Interviewer: What is the target, and where does the binder sit? The nanobody is numbered straight along its chain.

Target sequence: MTFDKTTSAGYLVNHMARLFAGALRDSVAELGLTPGTFPAMLELWAQDGLTQADLTRRLDIEQATMARTLARMQRDGLILRRPDPDDARRSLIYLTEHGRALHGPATDRAQQVNRRALAQLSPEERRAFINTAQRVIDALRPS
Starting nanobody: DVQLVESGGGLVQPGGSLRLSCAASESPVGKYTNAWYRQGPGEQRELVAVIVTTGYTLYADSVKGRFTISRDNAKNMVYLLMSNLRPEDTAVYYCNRNEDSPWGQGTQVTVSS

Designer: The target is an HTH marR-type domain-containing protein; marR-type domains are a DNA-binding fold found in transcription regulators. The site combines helix residues such as E30, L31, E97, H98 and L102 with a strand running through L80, R81 and R82, plus loop residues G32, G77 and T96. It therefore offers greasy patches beside both acidic and basic groups. Structures and outcomes alike are computed, not measured, so experiments could disagree with them.

Interviewer: How does the starting binder engage it?

Designer: In the model, binder CDR2 covers the first helix region: T54 hydrogen-bonds to the backbone of target E30, Y56 lies against E30 and L31, and L58 meets A101 and L102. V50 and CDR1 residue T33 touch H98. Framework L47 contacts E97 and hydrogen-bonds to it through its own backbone. In CDR3, E99 reaches L80, T96 and E97, while D100 contacts L80 and Q74.

Interviewer: Take CDR2 first. What does Y56K do?

Designer: Y56K is computed to be strongly unfavorable. Y56 rests on target E30 and L31, but the model gives K56 no reliable placement, so its contacts can't be read. Lysine could attract acidic E30, yet losing the aromatic ring probably costs more. Y56 stays.

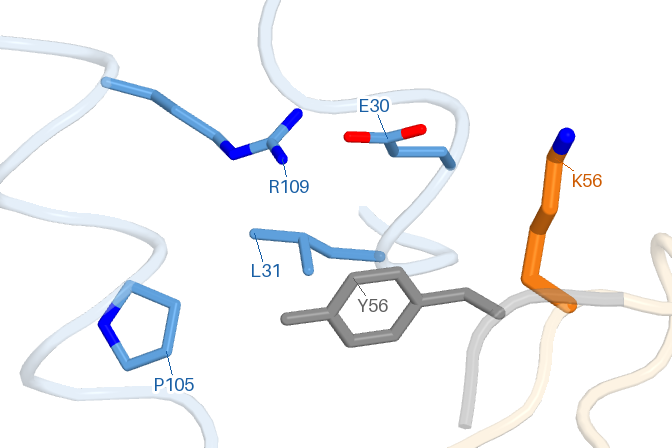
Close-up of Y56K near target residues E30, L31, P105 and R109, with the old side chain gray, the new one orange and the target blue. Each close-up shows one of several predicted models, with close polar atoms joined by dashes; the description keeps to bonds found in a majority of the models.

Interviewer: And T54Y together with Y56W?

Designer: Predicted binding is greatly reduced. The originals supply the hydrogen bond to the E30 backbone and the packing on E30 and L31; neither replacement is placed with confidence. Two bulkier side chains may crowd this spot, but the pair can't show which mutation does the harm. Neither is kept.

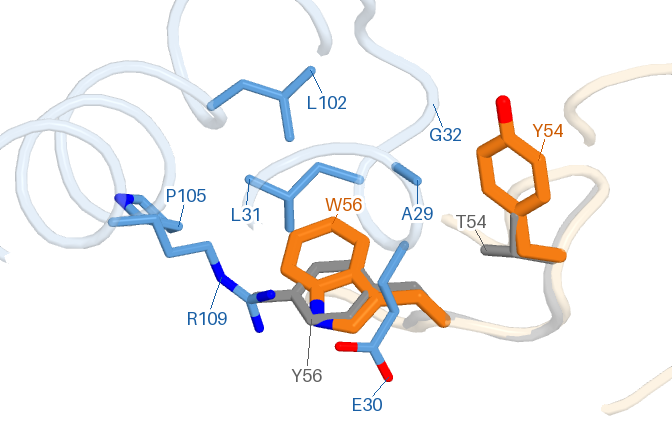
Close-up of T54Y and Y56W, the variant laid onto the earlier design's pose, with target residues A29, E30, L31, G32, L102, P105 and R109.

Interviewer: What about lysine at both positions, T54K with Y56K?

Designer: This variant is computed to be strongly unfavorable too. The same T54 and Y56 contacts are at stake, and the positions of both lysines are uncertain. Since Y56K alone already fares badly, the double mutation says little about T54K itself. The running best remains the starting design.

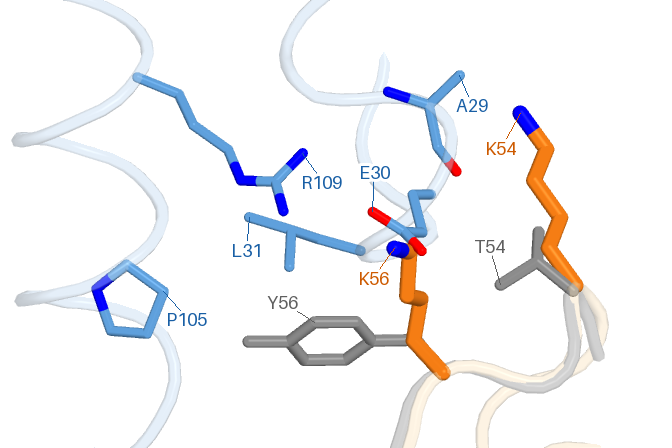
Close-up of T54K and Y56K, the variant laid onto the earlier design's pose, with target residues A29, E30, L31, P105 and R109.

Interviewer: Next door, what does T53W do?

Designer: T53W is computed to be favorable. T53 has no lasting contact with the target, whereas W53 lies against G32 and D76. The likely gain is the broad aromatic surface, which reaches where threonine can't. W53 is carried forward into the running best.

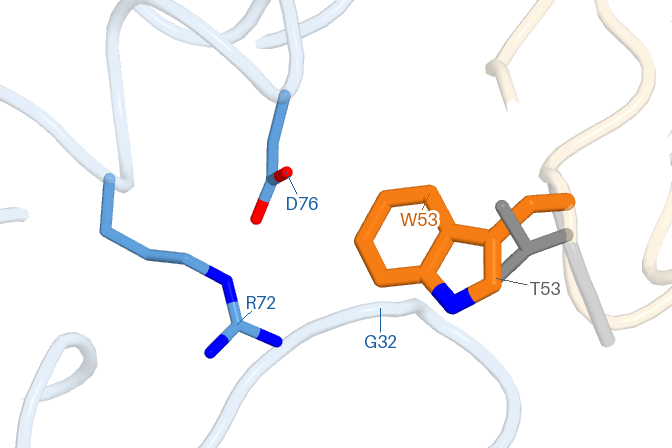
Close-up of T53W with target residues G32, R72 and D76.

Interviewer: With W53 in place, turn to CDR3. What happens with D100N?

Designer: Predicted binding is reduced. In the running best, D100 packs against L80 and forms a salt bridge with R82; N100 only grazes Q74 and G77. Binder N98 picks up contacts with G77 and H98, including a hydrogen bond to H98, without making up the difference. Asparagine is similar in size but uncharged, so the lost salt bridge is a plausible cause. D100 stays.

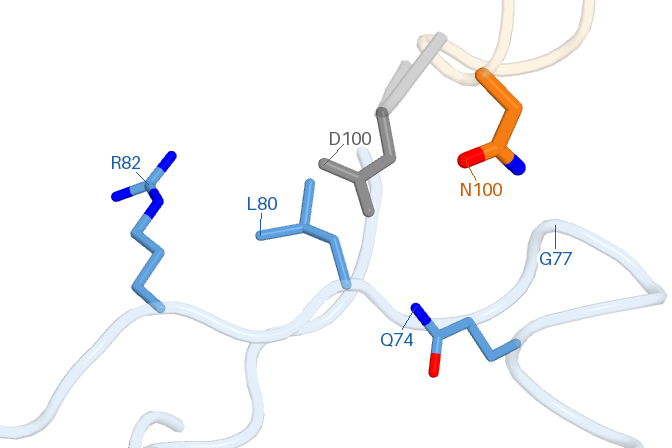
Close-up of D100N with target residues Q74, G77, L80 and R82.

Interviewer: Back in CDR2, how about Y56D with L58D?

Designer: The pair is computed to be strongly unfavorable. Y56 covers E30 and L31, and L58 covers L102; the model can't settle either aspartate. Putting charge where greasy side chains sat is a likely problem, though the two effects can't be separated. Both originals stay.

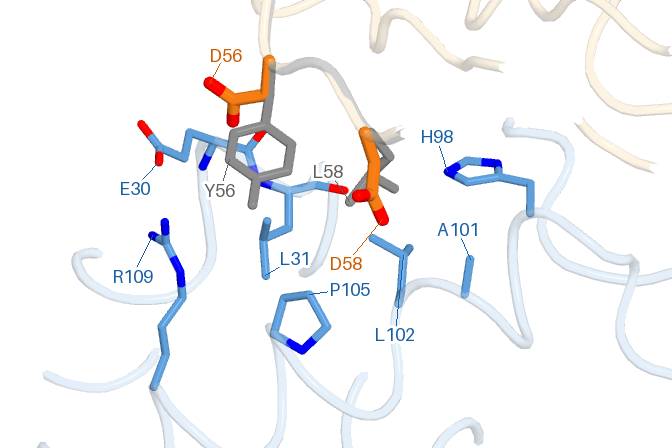
Close-up of Y56D and L58D, the variant laid onto the earlier design's pose, with target residues E30, L31, H98, A101, L102, P105 and R109.

Interviewer: In CDR1, what does Y32W change?

Designer: Predicted binding is essentially unchanged. Y32 makes no stable contact in the running best, while W32 gains one with R75. Nothing in the contacts explains why that addition brings no benefit. The mutation isn't carried forward.

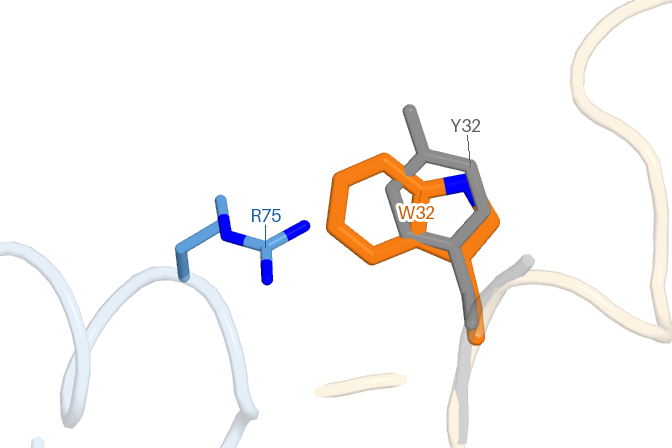
Close-up of Y32W with target residue R75.

Interviewer: What if position 56 loses its side chain altogether, with Y56G?

Designer: Y56G leaves predicted binding greatly reduced. Glycine has nothing with which to replace the tyrosine's packing on E30 and L31, and the model is unsure where it lies. The missing aromatic bulk is the probable reason, in line with Y56K. Y56 is retained.

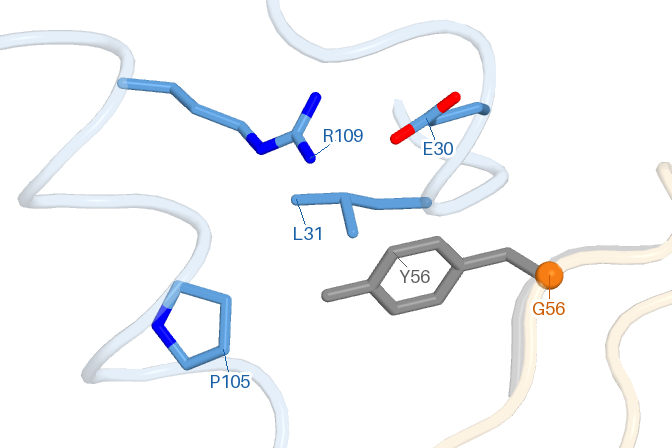
Close-up of Y56G, the variant laid onto the earlier design's pose, with target residues E30, L31, P105 and R109.

Interviewer: And T54A, on its own?

Designer: T54A is computed to be strongly unfavorable. A54 still touches E30 but no longer hydrogen-bonds to its backbone. V52 gains contact with L31, and Y56 with P105, yet neither rescues the variant. Alanine lacks threonine's hydroxyl, so the missing hydrogen bond is the likely cost. T54 stays.

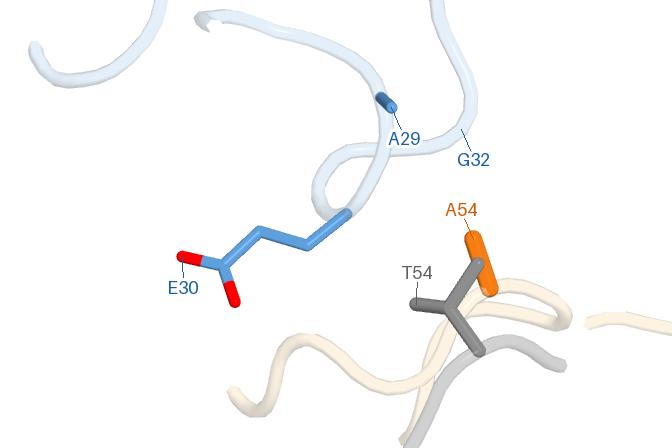
Close-up of T54A with target residues A29, E30 and G32.

Interviewer: What does a greasy residue do at position 100, as in D100L?

Designer: Predicted binding is reduced. L100 moves its packing to G77, giving up both L80 and the salt bridge with R82. N98 gains contacts with G77 and H98, while E99 loses T96. As an uncharged side chain, leucine can't pair with R82, which probably matters here. The running best keeps D100.

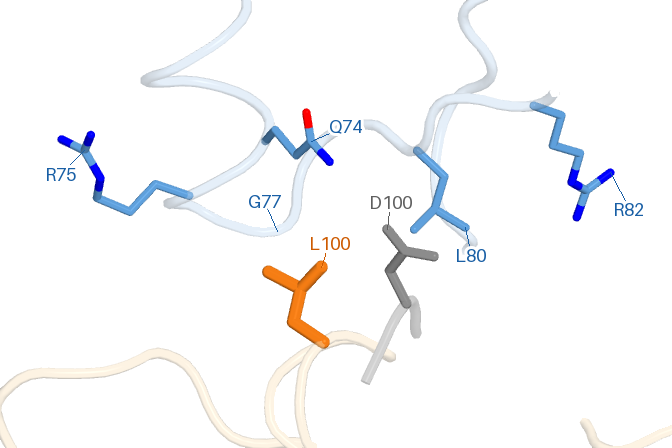
Close-up of D100L with target residues Q74, R75, G77, L80 and R82.

Interviewer: How does V52I compare?

Designer: V52I is computed to be favorable. V52 merely skims E30, L31, G32 and H98, whereas I52 settles against L31. Isoleucine's slightly larger greasy side chain plausibly fills that contact better. I52 joins W53 in the running best.

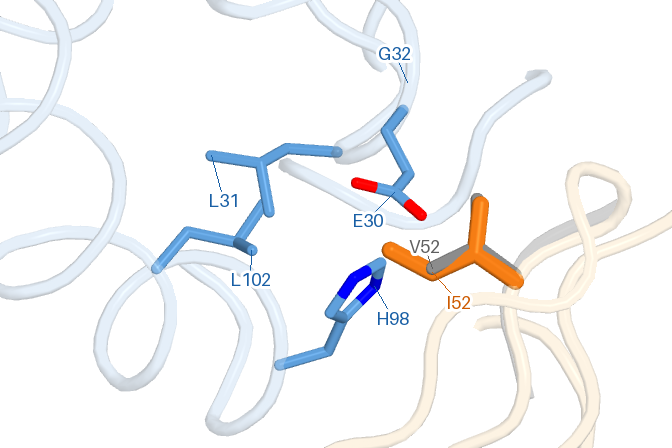
Close-up of V52I with target residues E30, L31, G32, H98 and L102.

Interviewer: Now Y56Q with R97N?

Designer: The variant has greatly reduced predicted binding. Y56 packs on E30 and L31, while R97 has only a glancing contact with G77; neither new side chain is modelled reliably. Losing the ring at 56 could account for much of the drop, but R97N's share is unknown. Both mutations are dropped.

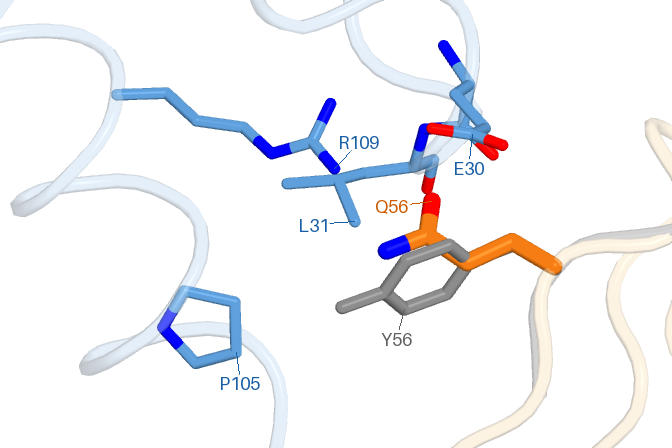
Close-up of Y56Q, the variant laid onto the earlier design's pose, with target residues E30, L31, P105 and R109.

Interviewer: E99 sits close to E97, a like charge. What does E99T do?

Designer: It is computed to be unfavorable. E99 packs on L80, T96 and E97 and hydrogen-bonds to the backbone of E97 and H98; T99 has just a slight contact with L80. D100 loses its L80 packing as well, despite new contacts from I52 to H98 and N98 to G77. The smaller side chain probably gives up too much packing, even with the like charge gone. E99 stays.

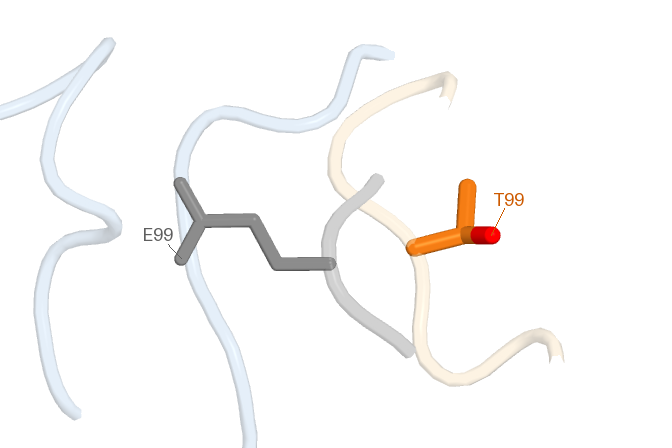
Close-up of E99T, the old binder laid onto the new pose, where no target residue is close enough to be drawn.

Interviewer: What about reversing the charge at position 100, with D100R?

Designer: Predicted binding is greatly reduced. R100 hydrogen-bonds to the Q74 backbone and packs on R75, but the L80 contact and the R82 salt bridge disappear. N98 gains G77 and H98, while T33 loses H98 and E99 loses T96. A positive charge among target arginines is a likely source of repulsion. D100 is kept.

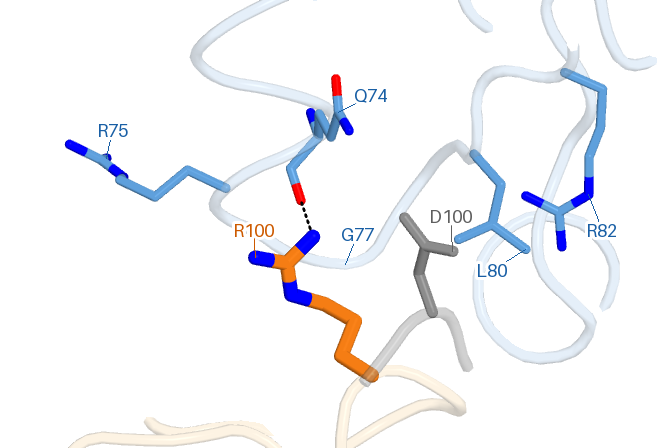
Close-up of D100R with target residues Q74, R75, G77, L80 and R82.

Interviewer: And T33S combined with E99P?

Designer: The pair is computed to be favorable. S33 has weaker contact with H98 than T33 does, brushing it and D76. P99 gives up E99's hydrogen bonds but keeps the packing on L80 and T96. Y32 now meets R75, and N98 hydrogen-bonds to the Q74 backbone and packs on G77. Proline may help by keeping that packing without a charge near E97, but T33S isn't tested separately. Both mutations enter the running best.

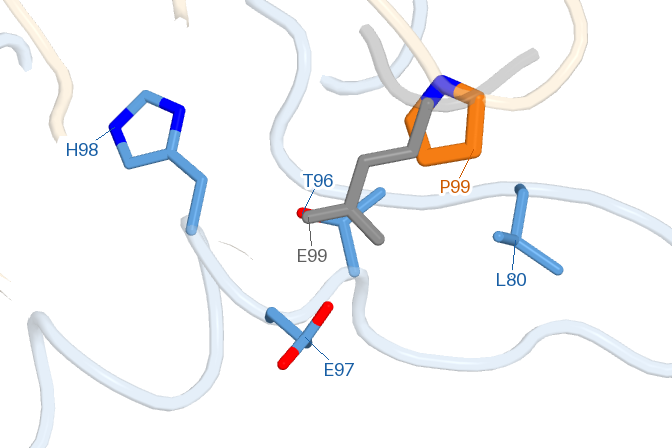
Close-up of E99P with target residues L80, T96, E97 and H98.

Interviewer: Which design is the overall best?

Designer: It's the one carrying T33S, V52I, T53W and E99P, computed to be strongly favorable against the start.

Final nanobody: DVQLVESGGGLVQPGGSLRLSCAASESPVGKYSNAWYRQGPGEQRELVAVIIWTGYTLYADSVKGRFTISRDNAKNMVYLLMSNLRPEDTAVYYCNRNPDSPWGQGTQVTVSS

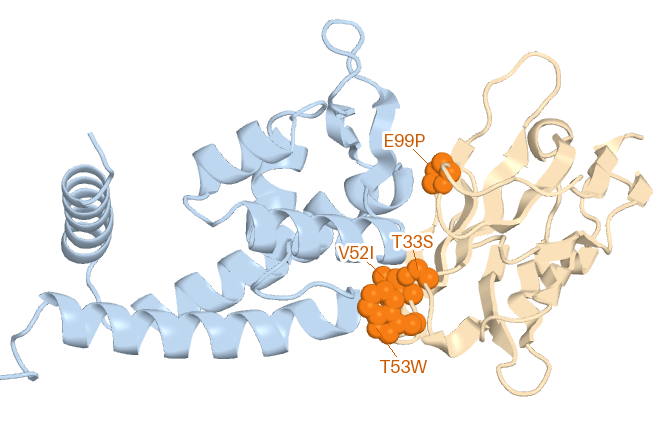
The whole final complex, with the target pale blue, the binder pale orange and the side chains that differ from the start shown as orange spheres.

Interviewer: What does this target want from a binder?

Designer: The predictions favor a CDR2 that grips the E30–G32 stretch. Position 54 needs a small side chain that can hydrogen-bond to the E30 backbone: threonine does, alanine doesn't. Position 56 favors tyrosine; lysine and glycine each fail alone, while tryptophan, aspartate and glutamine fail only in combinations. A broad aromatic at 53 suits G32 and D76, and isoleucine at 52 suits L31. Leucine at 58 fits greasy L102, with aspartate there doubtful because it is tested only alongside Y56D.

In CDR3, position 100 calls for a negative charge facing R82: neutral asparagine and leucine lose ground, and positive arginine loses more. Position 99 seems to want compact packing on L80 and T96, which proline keeps and threonine largely loses, though proline's benefit is seen only with T33S. Position 32 tolerates tryptophan without gain. L47 and V50 also touch the target, at E97 and H98, but are never varied, so their importance remains open.